Q: A tyrosine, the last in a row of four, marks the site on this target, a sigma-70 family RNA polymerase sigma factor from Eubacteriales.

The target is: MNAQELSALIKQAQTGDTEGYAQLYRAVYRPVYKIARMAMKSEDAAVEAVRLTVLDSFAALPAARFTSSPQFIEWLVKILCTKIRHINKTGGELCTKTDSGSEIRNALNDLPDIERLVLSVSTVCGCSAEKTAKLCGYTEETVGVCLTNAEVTLKAQLLSGSNI

The starting 64-residue minibinder is: MENKLQESLKKFLRAGGFPKDSPQYKAIEKAIEEIDDLKEGEGFKRVKKLAENVKELLKKNFGQ

In silico complex, binder last:
Amino acid sequence: MNAQELSALIKQAQTGDTEGYAQLYRAVYRPVYKIARMAMKSEDAAVEAVRLTVLDSFAALPAARFTSSPQFIEWLVKILCTKIRHINKTGGELCTKTDSGSEIRNALNDLPDIERLVLSVSTVCGCSAEKTAKLCGYTEETVGVCLTNAEVTLKAQLLSGSNI
Amino acid sequence: MENKLQESLKKFLRAGGFPKDSPQYKAIEKAIEEIDDLKEGEGFKRVKKLAENVKELLKKNFGQ
């Protein structure tokens, strides 16, 4: 999808047109889900975070203004992070459910929720600690600590596991 | 995006600090290759189905 096509869909969706929004979502759901799945301990929690992001972004889109496709995606990631933080703060079965899987999936699940979210945004978006902080809604200091702790934890589990 | 995530994870775990034939490098590469989040799977199918039904979801919640 080129920038002109994306801009037209954004304007269409801003009028409340659900078909316009559906086409936007089809263009961007893969990175949104990757962040959510990496950040959440279960597929059910990741899918719920994406569902809530769809609802909130559709409602917020009429007031939003973008000059580029990267700004739209960053805006959407900010909303996703807000939903993930909300799910993790409110607790309940959705945030405590843990799906086991590969060695790295299990290692990610052992991280604190905040570290897993920060790592997910940083690596999926391939962005600086400064941008990660803005997207997640944390300070740069908090993001730096989270990434340092996550590196230590993941390396300890992956390098000292049964493969070594 | 998938290539970007794998490269970001390799950089984050500092795979480049190990020789390519070392057990450490091989463990990191194997872990990255095995991460289910990088592959098409059931979760992607579920969120793709959400795209197919997004109009119904929005109608239910916003009266469209």

What supports the comparisons?

A: Every structure and binding outcome here is computed, not measured. Each step swaps binder residues in the best design so far.

Q: True or false: Lys4Phe/Ser8Val binds less tightly than the starting design.

A: True, far less tightly in the prediction. Binder Lys4 and Ser8 hydrogen-bond to the backbone of target Cys125 and Thr123. Hydrophobic side chains cannot make such bonds, which may explain why no reliable pose emerges.

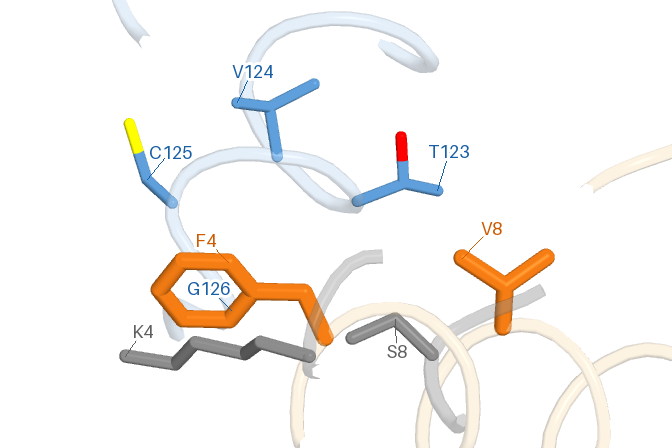
Lys4Phe/Ser8Val near target Thr123 and Cys125, with old side chains gray, new ones orange and target residues blue. The close-ups each come from a single predicted structure, whose polar contacts are dashed; the text goes by what most predictions agree on, which may be fewer bonds.

Q: How does Leu5His/Glu34Lys/Phe44His affect recognition?

A: Predicted recognition suffers. His5 adds a hydrogen bond to target Thr123, but binder position 34 loses one to Ser102. His44 trades packing against target Arg30, Tyr33 and Lys34 for Tyr29 contact and a backbone bond to Tyr33. No single swap can be blamed.

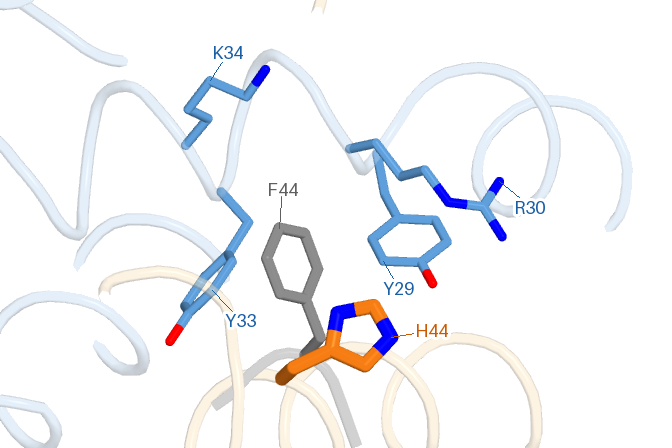
Phe44His beside target Tyr29, Arg30, Tyr33 and Lys34.

Q: Can I order Glu2Trp/Ala51Gln without losing binding?

A: No, predicted binding drops. Trp2 reaches target Val124, and Gln51 adds Arg26 and Tyr29 to alanine's contact with Tyr25. These gains leave the decline unexplained.

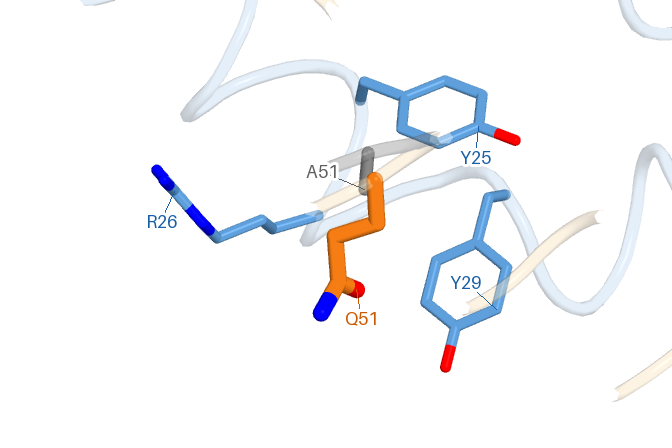
Ala51Gln beside target Tyr25, Arg26 and Tyr29.

Q: What happens to binding with Leu5Asn/Gly43Leu/Lys55Phe?

A: Predicted binding falls sharply, with no dependable pose. The swaps remove a leucine lying against target Thr123 and Val124, add bulk where glycine's backbone bonds to target Glu43, and eliminate a salt bridge to Glu19. Any could matter.

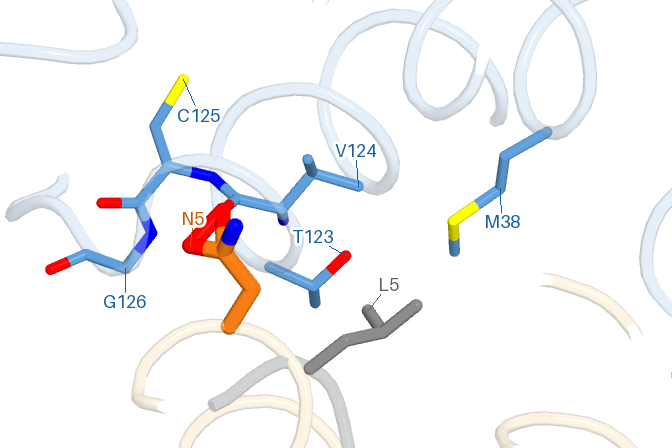
Leu5Asn near target Met38, Thr123 and Val124.

Q: Would Leu9Trp/Phe62Tyr hurt the binder's grip?

A: No, the modelled grip improves, and both swaps carry forward. Leu9 only grazes the target, whereas Trp9 lies against Met38, Ile104, Leu108, Leu119 and Leu154 and hydrogen-bonds to Thr123. Tyr62 keeps packing against target Leu55 and Phe58 and adds a bond to Leu55's backbone. Either could help.

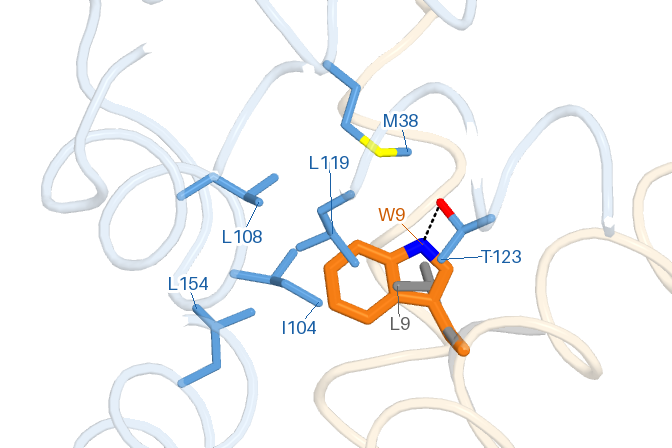
Leu9Trp among target Met38, Ile104, Leu108, Leu119, Thr123 and Leu154.

Q: True or false: Met1Ile/Leu58Tyr binds less tightly than the best design so far.

A: True, as predicted. Position 1 is marginal either way. Binder Leu58 nestles against target Thr18, Tyr21 and Phe58, while tyrosine touches only Ala59, suggesting a poor fit for the larger ring.

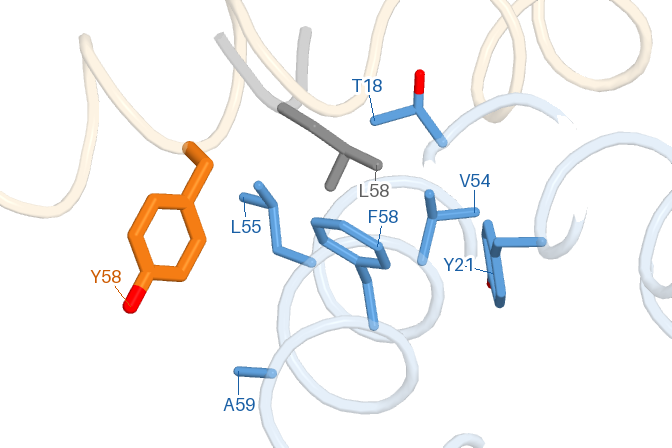
Leu58Tyr near target Thr18, Tyr21, Phe58 and Ala59.

Q: What does Phe12Tyr/Leu58Ile do to recognition?

A: Predicted recognition suffers badly. Phe12, in the first helix, lies against target Leu119, Leu147, Ala150, Glu151 and Leu154, but Tyr12 finds no lasting contact here. Ile58 loses Tyr21, and binder Arg14 loses its salt bridge to Glu151. Which swap is responsible is unclear.

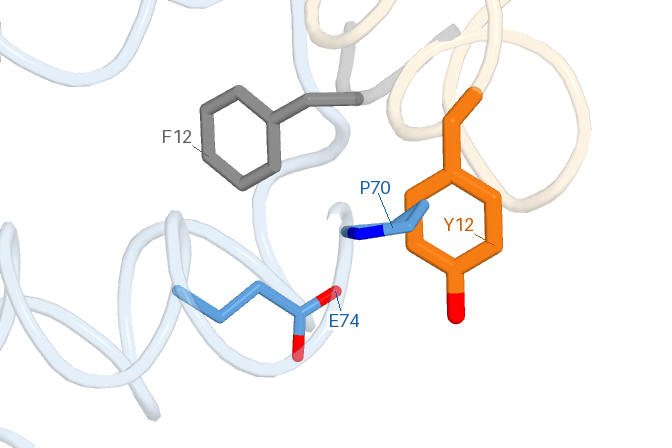
Phe12Tyr with target Pro70 and Glu74, the old binder laid onto the new pose.

Q: Can I order Trp9Leu/Leu57Phe without losing binding?

A: Yes, predicted binding holds about steady, though neither swap is kept. Leu9 gives up tryptophan's broad packing, while Phe57 meets target Arg51, Val54 and Leu55 just as leucine does. Either tryptophan adds little or phenylalanine compensates.

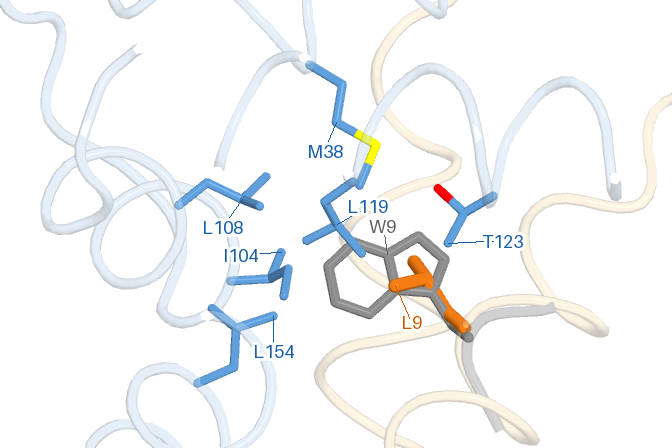
Trp9Leu near target Met38, Leu119 and Thr123.

Q: What happens to binding with Leu13Tyr/Arg46Tyr?

A: It drops steeply in the prediction, leaving no trustworthy pose. Leu13 sits against target Lys155, and Arg46 pairs with Asp44. Tyrosine cannot replace that salt bridge, a plausible part of the cost.

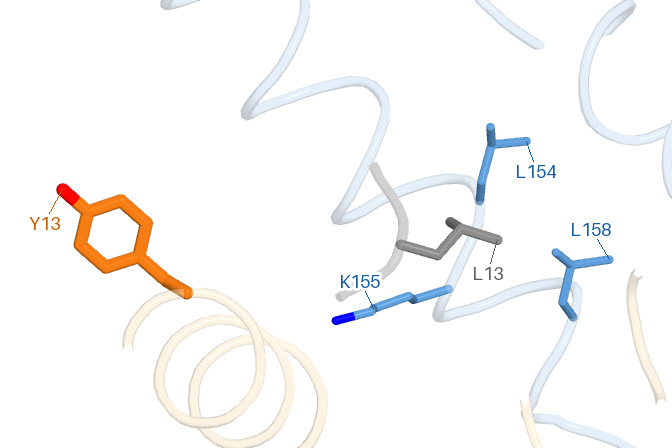
Leu13Tyr near target Leu154, Lys155 and Leu158, the variant laid onto the earlier pose.

Q: Would Val47Tyr/Val54Leu/Lys55Gln hurt the grip?

A: Yes, the modelled grip weakens greatly, and the pose is uncertain. Binder Val47 fits against target Tyr29, Tyr33, Val47 and Val50, and binder Val54 against Tyr21 and Ala22. Larger side chains may crowd these spots, while Gln55 lacks the charge to pair with Glu19.

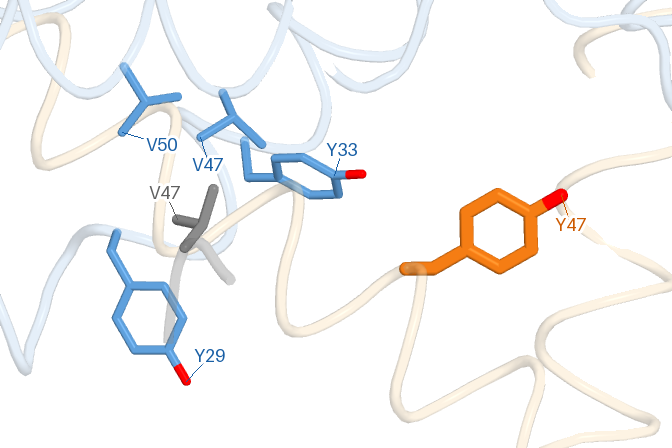
Val47Tyr among target Tyr29, Tyr33, Val47 and Val50, the variant laid onto the earlier pose.

Q: True or false: Asp37Asn/Leu57Ala binds less tightly.

A: True, by a wide predicted margin. Asp37 merely brushes target Ser102, whereas Leu57 covers Arg51, Val54 and Leu55. Neither replacement holds a contact, and alanine's shortness is the likelier problem.

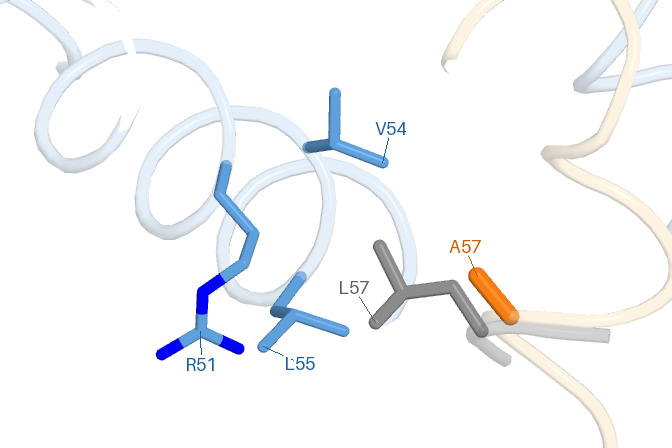
Leu57Ala beside target Arg51, Val54 and Leu55.

Q: How does Pro23Ala/Leu57Ile affect recognition?

A: Computed recognition declines. Position 23 remains peripheral, and Ile57 only skims target Leu55. Isoleucine matches leucine in size but branches nearer the backbone, so shape may matter here.

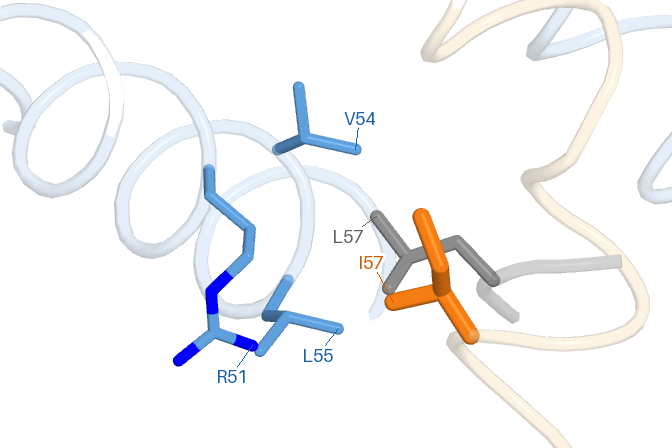
Leu57Ile beside target Arg51, Val54 and Leu55.

Q: Can I order Phe12Tyr/Lys39Glu/Leu57Phe without losing binding?

A: Yes, predicted binding improves, and all three carry forward. Tyr12 now packs against target Leu119 and hydrogen-bonds to the backbone of Leu147 and Glu151, so tyrosine is tolerated in this combination. Binder Lys39 sits near the like-charged target Lys34, whereas Glu39 forms a salt bridge with Arg30. Phe57 keeps leucine's partners. The credit cannot be divided.

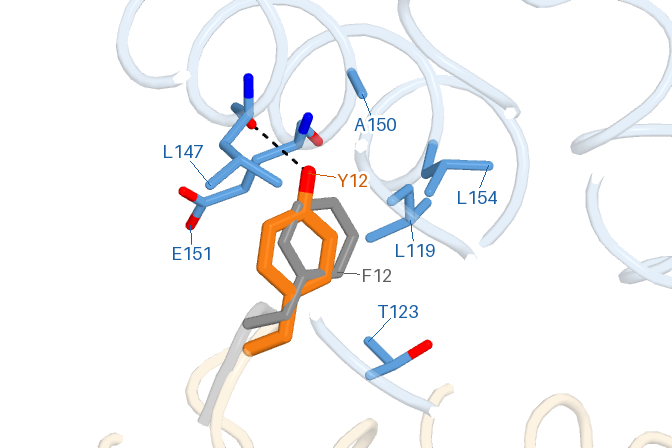
Phe12Tyr near target Leu119, Leu147 and Glu151.

Q: What happens to binding with Glu7Lys/Trp9Leu?

A: Predicted binding increases, and both swaps stay. Position 7 has no stable contact before or after, and Leu9 exchanges tryptophan's packing for glancing contact with target Lys155 and Leu158. The first helix appears to reseat, with binder Lys4 bonding to Ser122. That may help, but the swapped residues' own contacts do not explain the gain.

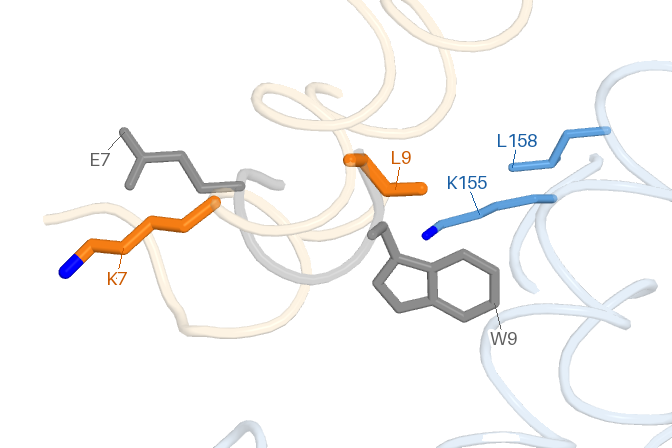
Glu7Lys/Trp9Leu with target Lys155 and Leu158, the old binder laid onto the new pose.

Q: Would Lys4Asn/Ile28Tyr/Gly41His hurt the grip?

A: Yes, severely in the model. Asn4 loses lysine's hydrogen bonds to target Ser122 and the Cys127 backbone, perhaps for lack of reach. Tyr28 keeps Leu158 but loses Leu159. His41 gains a bond to Tyr33, apparently too little to compensate.

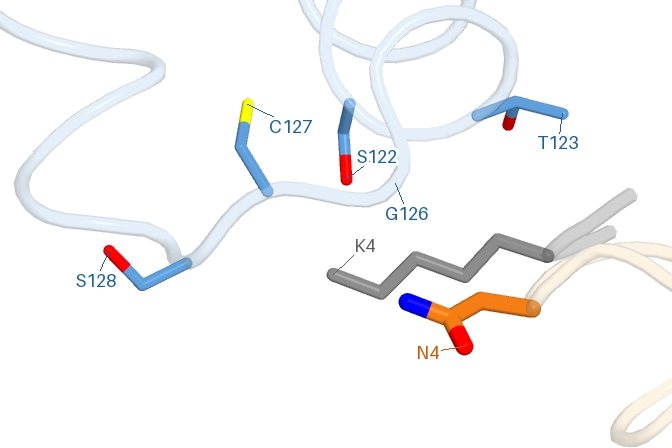
Lys4Asn near target Ser122, Thr123, Gly126 and Cys127.

Q: True or false: Gly41Met/Gly43Ser binds less tightly.

A: True, predicted binding is far weaker. Met41 gains packing against target Tyr29, Arg30 and Tyr33, but Ser43 loses the backbone bond to target Glu43. The turn into the third helix may need glycine's flexibility.

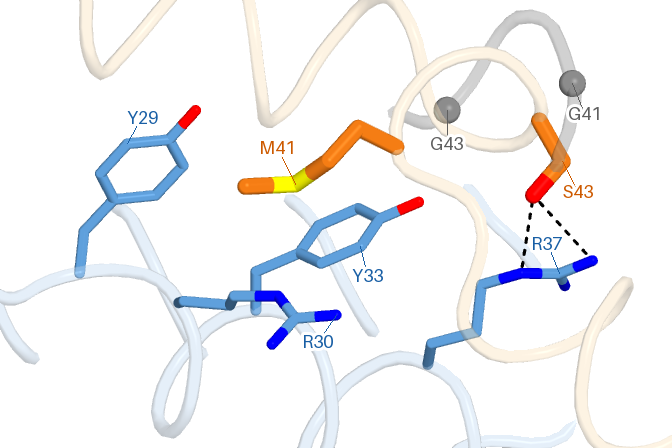
Gly41Met/Gly43Ser near target Tyr29, Arg30, Tyr33 and Arg37, the old binder laid onto the new pose.

Q: What does Tyr12Trp/Ile35Leu do to recognition?

A: Predicted recognition worsens. Trp12 keeps the target partners tyrosine now has, Lys155 and Leu159, and Leu35 keeps Ile104. Binder Ile28, however, loses Leu158 and Leu159, suggesting disturbed packing nearby.

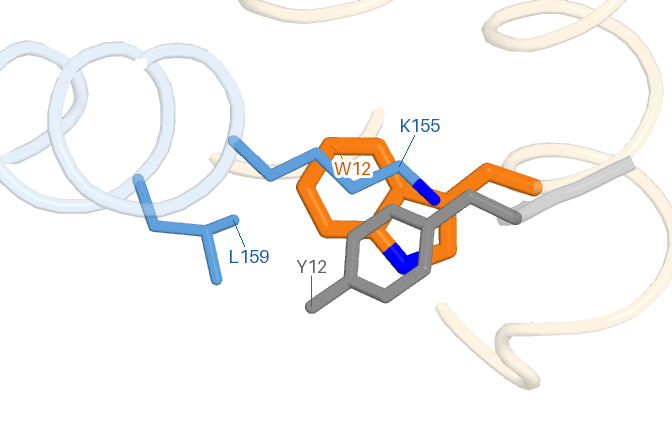
Tyr12Trp beside target Lys155 and Leu159.

Q: Which design is best overall?

A: The one carrying Glu7Lys/Phe12Tyr/Lys39Glu/Leu57Phe/Phe62Tyr, with Leu9 restored. It has a confidently modelled interface and far better predicted binding than the start.

Its sequence is: MENKLQKSLKKYLRAGGFPKDSPQYKAIEKAIEEIDDLEEGEGFKRVKKLAENVKEFLKKNYGQ

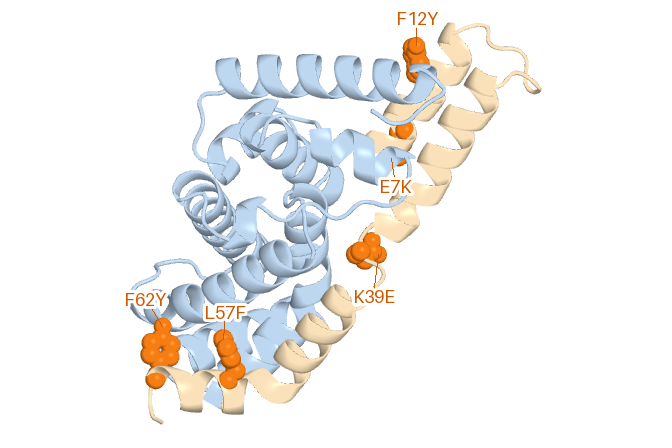
The final complex, with target pale blue, binder pale orange and side chains differing from the start as orange spheres.

Q: What does this target want from a binder?

A: The predictions favor a third helix fitted closely along the target's tyrosine row, with binder Phe44 against Tyr29 and Tyr33, compact Val47, Ala51 and Val54, and Leu58 against Thr18 and Phe58. Around target Leu55, they favor phenylalanine or leucine at binder position 57 and tyrosine at 62.

They also favor complementary charges: binder Arg46 with target Asp44, binder Lys55 with Glu19, and Glu39 near the basic Arg30 and Lys34. Elsewhere, binder Lys4 and Ser8 supply hydrogen bonds, while Tyr12, Ile28 and Ile35 cover target Leu159, Leu158 and Ile104.

Since the swaps come in groups, the warnings are tentative: avoid replacing Lys4 or the glycines at 41 and 43, enlarging the compact residues, putting alanine or isoleucine at 57, or changing Leu58. More contact alone, as Trp9 shows, does not ensure better predicted binding.